User: The target is formate dehydrogenase from Thalassospira: MHLVERTLVGNPELSPVQGAILVAARQDIACDSKTFARLFGIAHAIVLRELNALMQATGLVTQTKRDTRTLRTHYQPTPITDI

The starting nanobody, numbered sequentially along its chain, is: EVQLLESGGGEVQPGGSLRLSCAASGFTFSNSWMSWYRQAPGKQREWVSTIYPGGITLYAESVKGRFTISRDNAKNTLYLQMSSLRAEDTAVYYCAKESIPTLYSGSDYTSWGQGTLVTVKP

Co-folded model of the target and the binder:
């Protein structure tokens, strides 16, 4: 079965939610999981799952801080700086 | 049954403008993530823009500043205003209802319209 590529920024295998997380962070619309959940109407637990998948699979966003009690996770687009 | 019908495509000169429409039925339009995609000949379908229930809009970098997505919930209609058109914007444009997961179940399949052709003359 051929998967149709769904990316908001041209990356090959982002889900619609993952693409929205990345683009919203790049555009300063939402830079934490609770803000994204509220603005986009997605349960916080789903946002956390999708955010974790986005970070693990691509590294296109980086966690900057996490509240261990609420799990609210702050993130930013990963800087494009390599050696 | 989800139905999406695009219209408004046509031929235009570089730098020109077009407005695409998508008439939607068979679902709660106002609560849906609605997108435009496009597919140029010989290429993969690519995302163009999405509008969310709260009115937030996101754009692919290649169209940001030139295209504007909007919706009219009273008319169940999605729009794409395209301006400053370029030859690389030539494609079939598709309206889509996005598949969004819930806590209880996985995502549905994305629903697609039939497409409308936009040709920007070289």
């Amino acid at each position: 079965m051929h998967l149709v590529e769904r990316t908001l920024v041209g990356n090959p295998e982002l889900s619609p939610v993952q693409g929205a997380i990345l683009v919203a962070a790049r555009q300063d619309i939402a830079c934490d999981s609770k803000t994204f959940a509220r603005l986009f109407g997605i349960a916080h637990a789903i946002v956390l799952r999708e955010l974790n998948a986005l970070m693990q699979a691509t590294g296109l966003v980086t966690q900057t801080k996490r509240d261990t009690r609420t799990l609210r996770t702050h993130y930013q687009p990963t800087p494009i700086t390599d050696i | 049954e989800v139905q999406l019908l695009e219209s408004g495509g046509g031929e235009v000169q570089p730098g020109g403008s077009l407005r695409l429409s998508c008439a939607a039925s068979g679902f709660t339009f106002s609560n849906s993530w609605m997108s435009w995609y496009r597919q140029a000949p010989g290429k993969q379908r690519e995302w163009v823009s999405t509008i969310y229930p709260g009115g937030i809009t996101l754009y692919a970098e290649s169209v940001k500043g030139r295209f504007t997505i909007s919706r009219d919930n009273a008319k169940n209609t999605l729009y794409l205003q395209m301006s400053s058109l370029r030859a690389e914007d030539t494609a079939v444009y598709y309206c889509a209802k996005e598949s969004i997961p819930t806590l209880y179940s996985g995502s549905d399949y994305t629903s697609w319209g039939q497409g409308t052709l936009v040709t920007v003359k070289p």

Model: All structures and changes in binding described here are predictions, not measurements.

User: What does p.Thr50Phe do in the binder's CDR2?

Model: The modelled interface is about as good as before. Thr50 has no stable partner, while Phe50 reaches target Ala20, but the binder shifts and trades contacts elsewhere. The starting design remains the template.

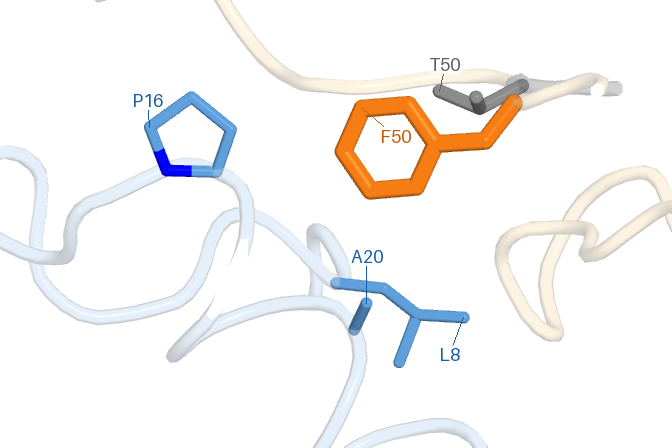
The p.Thr50Phe edit, old side chain gray and new orange, with target Leu8, Pro16 and Ala20 in blue. Each close-up shows one of several predicted models, with close polar atoms joined by dashes; the description keeps to bonds found in a majority of the models.

User: And p.Leu58Phe, also in CDR2?

Model: The modelled interface deteriorates sharply. Leu58 nestles against target Ala20, Val23 and Phe40, and with phenylalanine the binder cannot be placed reliably. A rigid ring may not fit this hydrophobic patch.

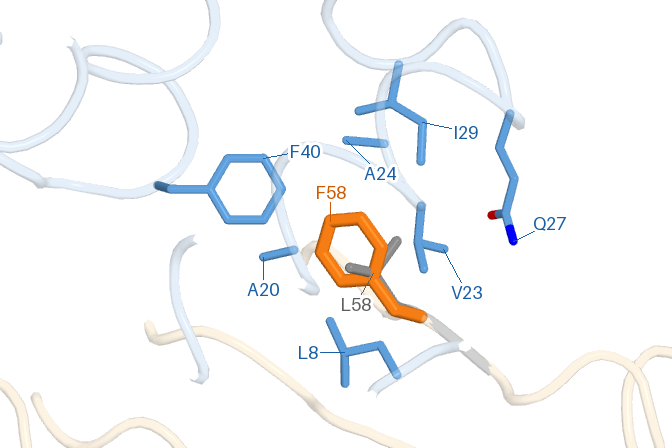
The p.Leu58Phe edit overlaid on the template's pose, with target Ala20, Val23 and Phe40.

User: What about p.Ile56Val in CDR2 with p.Glu98Asp and p.Leu103Pro in CDR3?

Model: The modelled interface deteriorates greatly. In the template, Ile56 meets target Ile29, Leu39 and Phe40, Glu98 grazes target Pro16, and Leu103 covers target Ala43 and Ile46. The variant's placement is uncertain, and no single edit can be blamed.

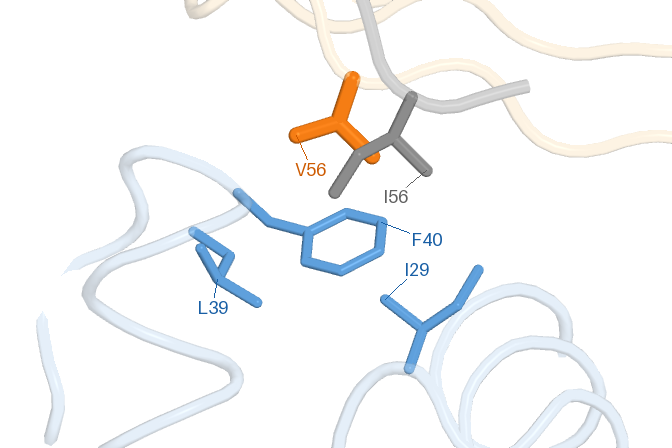
The p.Ile56Val edit with target Ile29, Leu39 and Phe40.

User: How does p.Thr102Ile in CDR3 fare?

Model: It brings a large deterioration in the modelled interface, leaving no dependable arrangement. Thr102 only brushes target Ile46, so the contacts do not explain this.

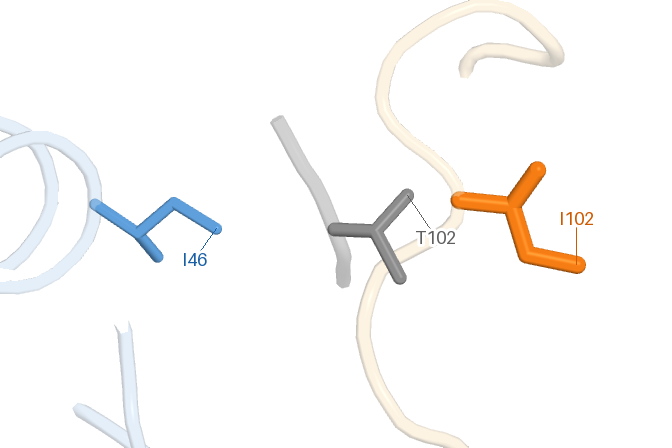
The p.Thr102Ile edit overlaid on the template's pose, beside target Ile46.

User: And p.Asp108Ser, later in CDR3?

Model: The modelled interface improves, and this variant becomes the template. Asp108 has no lasting contact, whereas Ser108 rests on target Pro16, although binder Ile56 loses target Ile29. A neutral side chain may sit more easily than a charge beside proline's nonpolar ring.

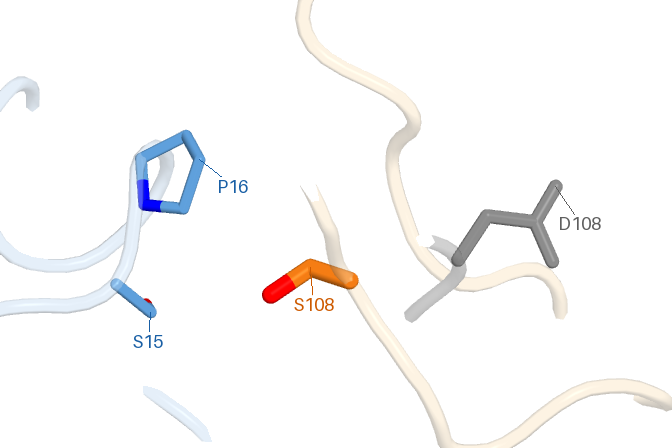
The p.Asp108Ser edit in the new pose, with target Ser15 and Pro16.

User: What of p.Trp33Phe in CDR1, with p.Ile56Asn and p.Ser108Thr?

Model: The modelled interface deteriorates severely, and the binder's position becomes unclear. Trp33 spans target Pro16, Val17, Ala20 and Phe40, Ile56 meets target Leu39 and Phe40, and Ser108 meets target Pro16. A smaller ring and a polar asparagine could reduce hydrophobic coverage, but the effects cannot be separated.

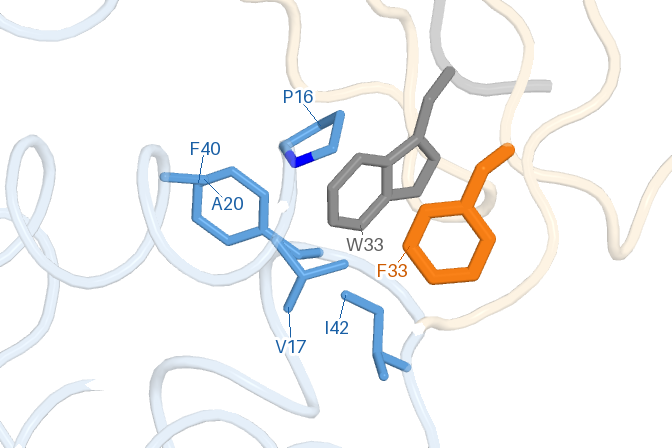
The p.Trp33Phe edit with target Pro16, Val17, Ala20, Phe40 and Ile42.

User: What happens with p.Tyr59Gly in CDR2?

Model: The modelled interface holds roughly level, so the template stays. Tyr59 hydrogen-bonds to target Gln27, which Gly59 only skims, and binder Trp33 loses target Phe40. That bond uses the backbone, perhaps explaining why the ring seems dispensable.

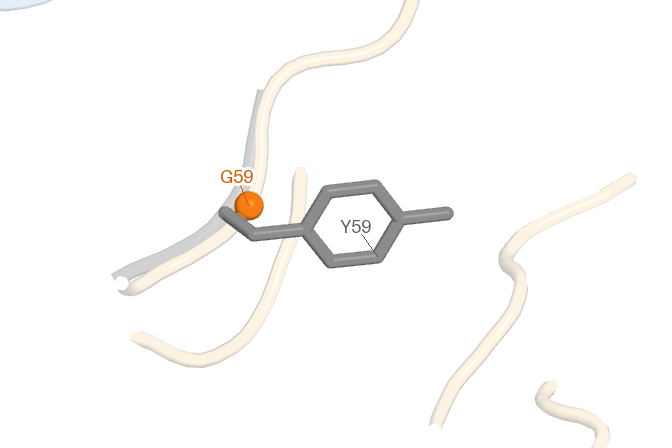
The p.Tyr59Gly edit, with no target residue near enough to draw.

User: And p.Tyr52Val in CDR2, with p.Glu98Leu and p.Ile100Leu in CDR3?

Model: The modelled interface improves, and all three enter the template. Val52 keeps target Phe40 but drops Ala20, Leu98 keeps target Pro16, and Leu100 keeps target Ile42 but drops Val17. Binder Leu58 gains target Ala24, and framework Lys64 gains target Gln27. The binder may settle better overall, though no edit can be credited alone.

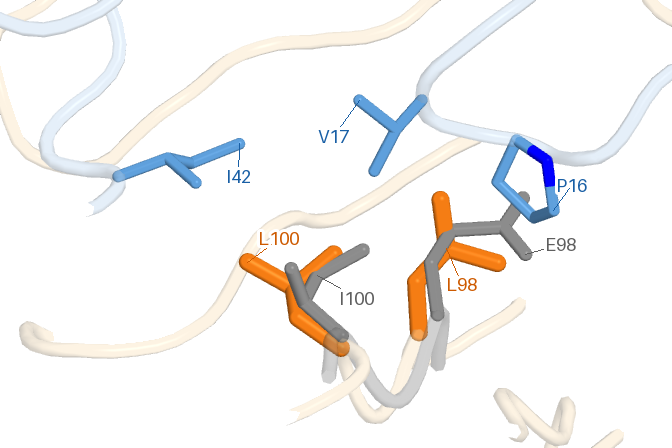
The p.Ile100Leu and p.Glu98Leu edits with target Pro16, Val17 and Ile42.

User: What does p.Leu58Phe do on this template?

Model: Again the modelled interface deteriorates sharply, with no trustworthy placement. Leu58 now fits against target Ala20, Val23, Ala24 and Phe40, and the repeat suggests that hydrophobicity without the matching shape is insufficient.

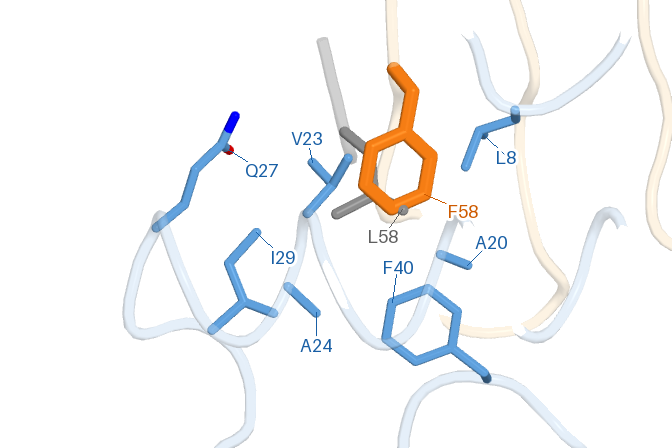
The p.Leu58Phe edit with target Ala20, Val23, Ala24 and Phe40.

User: How about p.Ser108Tyr?

Model: The modelled interface is essentially no better or worse, and the template keeps serine. Ser108 now just grazes target Pro16, while Tyr108 lies against target Ser15, Pro16, Val17 and Glu50, hydrogen-bonding to Ser15 and Glu50. The cost of stripping water from polar groups may offset these additions.

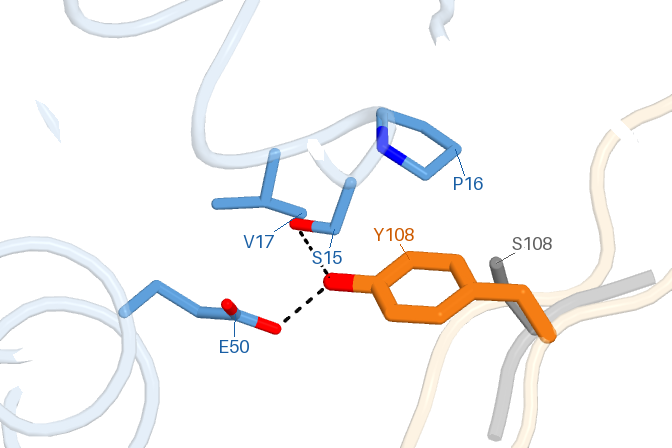
The p.Ser108Tyr edit in the new pose, with target Ser15, Pro16, Val17 and Glu50.

User: And p.Pro101Asp in CDR3?

Model: The modelled interface deteriorates. Pro101 leans on target Val17, whereas Asp101 finds no regular partner and the binder moves. Proline probably supplies both a nonpolar surface and loop rigidity.

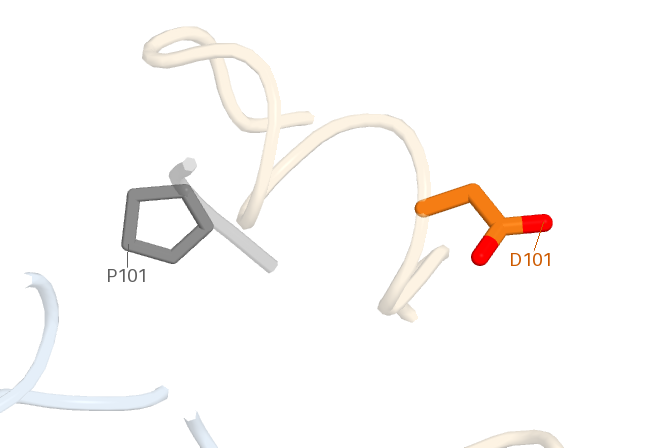
The p.Pro101Asp edit in the new pose, with no target residue close enough to show.

User: What about p.Leu58Lys, p.Tyr59Ala and p.Ser108Ala?

Model: Together they make the modelled interface deteriorate greatly, leaving the docking uncertain. Tyr59's backbone bond to target Gln27 and Ser108's light touch on target Pro16 could both survive with alanine. A charge in Leu58's hydrophobic site is therefore the likeliest cause, though it is not isolated.

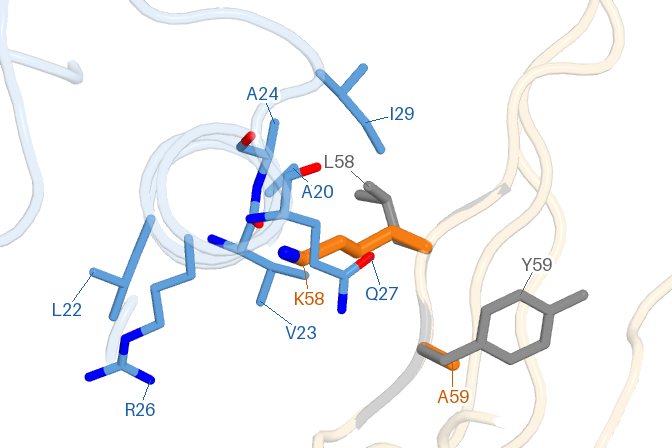
The p.Leu58Lys and p.Tyr59Ala edits overlaid on the template's pose, with target Ala20, Val23, Ala24 and Gln27.

User: And p.Ile56Thr, p.Leu58Asp and p.Leu98His?

Model: The modelled interface deteriorates severely, and no convincing complex emerges. Ile56 and Leu58 share target Phe40, while Leu98 meets target Pro16. All three replacements are more polar, which plausibly suits these nonpolar partners poorly.

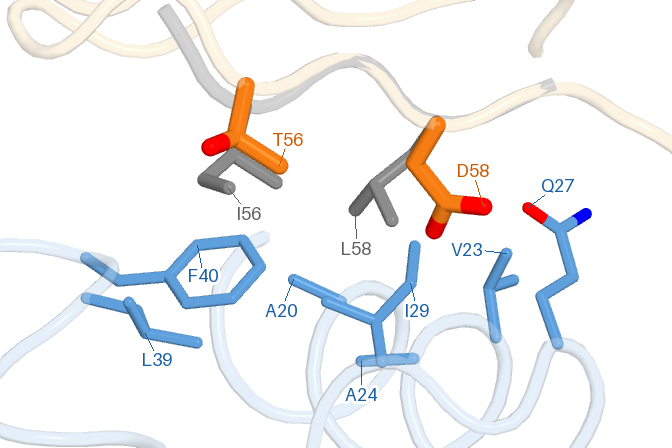
The p.Leu58Asp and p.Ile56Thr edits overlaid on the template's pose, with target Ala20, Val23, Leu39 and Phe40.

User: How do p.Thr102Pro, p.Gly106Tyr and p.Ser108Gly fare in CDR3?

Model: Here the modelled interface deteriorates. Pro102 loses threonine's backbone hydrogen bond to target Arg49, Tyr106 merely brushes that arginine as glycine does, and Gly108 leaves target Pro16. The binder shifts, its Lys64 and Leu103 losing target Gln27 and Ile46, respectively.

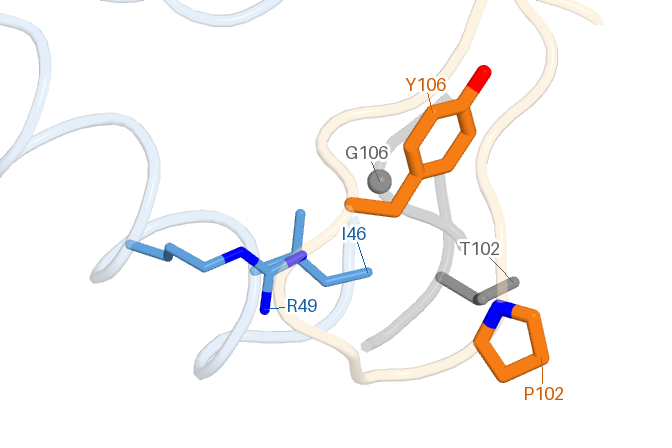
The p.Gly106Tyr and p.Thr102Pro edits with target Ile46 and Arg49.

User: And p.Thr102Pro alone?

Model: The modelled interface deteriorates with this edit too. Thr102's bond to target Arg49 disappears, and a new one from binder Gly106's backbone apparently does not compensate. Since isoleucine also fares poorly here, threonine may support the loop's shape.

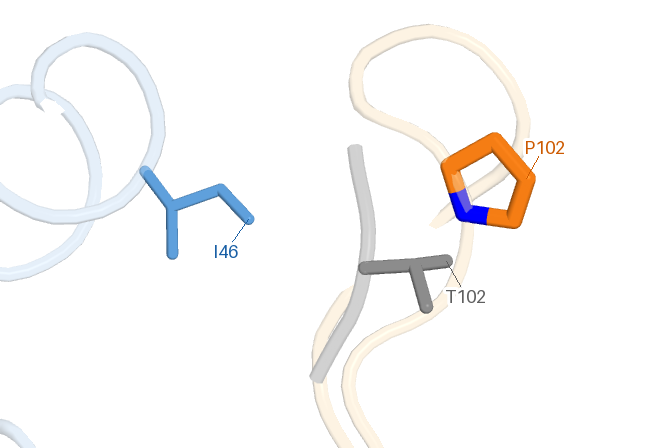
The p.Thr102Pro edit beside target Ile46.

User: What about p.Pro101Asp, p.Thr102Tyr and p.Leu103Trp?

Model: This variant's modelled interface deteriorates. The three positions lose target Val17, Arg49 and Ile46, respectively, the binder moves, and its Leu100 leaves target Ile42. Asp101 is unfavorable alone, so the aromatic residues' share is unclear.

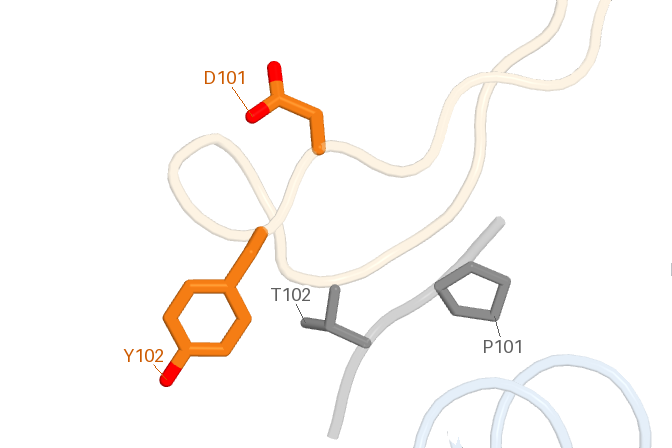
The p.Thr102Tyr and p.Pro101Asp edits in the new pose, with no target residue within drawing range.

User: And p.Val52Phe and p.Thr57Met in CDR2, with p.Leu103Val?

Model: The modelled interface deteriorates. Phe52 adds target Ala20, but Met57 loses a faint contact with target Ile29, and the shorter Val103 only skims target Ala43, Ile46 and Arg49. Binder Leu58 also loses target Ala24, while binder Tyr59 and Lys64 release target Gln27. A ring at 52 might hinder that seating, though the edits are confounded.

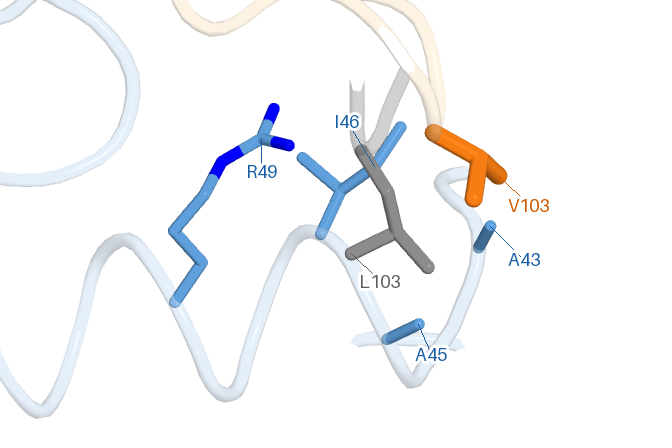
The p.Leu103Val edit with target Ala43, Ala45, Ile46 and Arg49.

User: What does p.Leu58Trp do?

Model: The modelled interface deteriorates steeply, with no credible docking. Like phenylalanine, tryptophan is probably too bulky for leucine's place among target Ala20, Val23, Ala24 and Phe40.

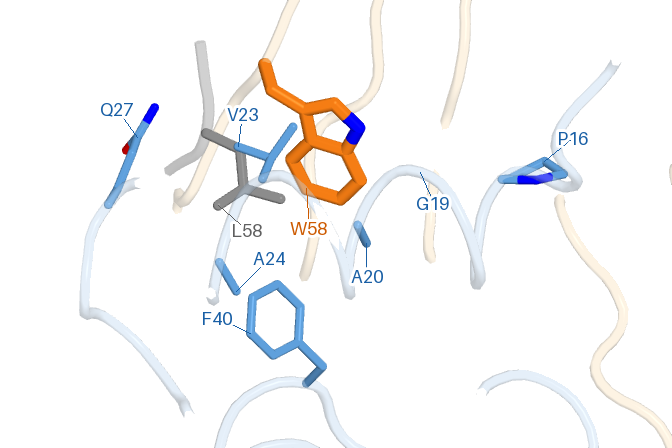
The p.Leu58Trp edit with target Ala20, Val23, Ala24 and Phe40.

User: And p.Leu98Glu, restoring the starting residue?

Model: The modelled interface improves, and Glu98 joins the template. Either residue rests on target Pro16, and binder Leu100 loses target Ile42, so the contacts offer no explanation. The earlier three-edit gain thus probably comes from Val52, Leu100 or both.

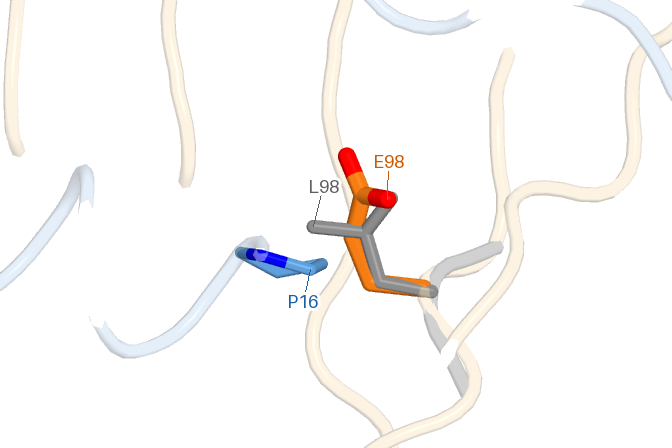
The p.Leu98Glu edit in the new pose, beside target Pro16.

User: Which design is best overall?

Model: It carries p.Tyr52Val, p.Ile100Leu and p.Asp108Ser: EVQLLESGGGEVQPGGSLRLSCAASGFTFSNSWMSWYRQAPGKQREWVSTIVPGGITLYAESVKGRFTISRDNAKNTLYLQMSSLRAEDTAVYYCAKESLPTLYSGSSYTSWGQGTLVTVKP

Its modelled interface improves greatly on the start, and is predicted with moderate confidence.

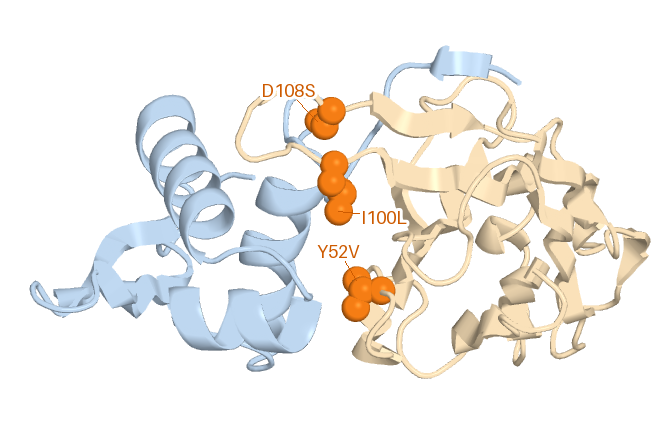
The final complex, target pale blue and binder pale orange, with side chains that differ from the start as orange spheres.

User: What does this target want from a binder?

Model: The predictions favor a hydrophobic core, with binder Trp33, Val52, Ile56 and Leu58 around target Phe40, and framework Trp47 on target Leu8 and Val23. The clearest preference is leucine at 58, against the target helix bearing Ala20, Val23 and Ala24. Nearby, the binder's Tyr59 backbone and Lys64 engage target Gln27.

In CDR3, they favor Pro101 on target Val17, Thr102 with its backbone bonded to target Arg49, and Leu103 on target Ile46. Binder Glu98, Leu100 and Ser108 surround target Pro16, with glutamate preferred to leucine at 98, and serine or tyrosine suiting 108.

They disfavor aromatic rings at 58, aspartate at 101 or 108, and isoleucine or proline at 102. Polar or charged residues at 56 and 58 also look unfavorable, though that evidence comes only from combined edits.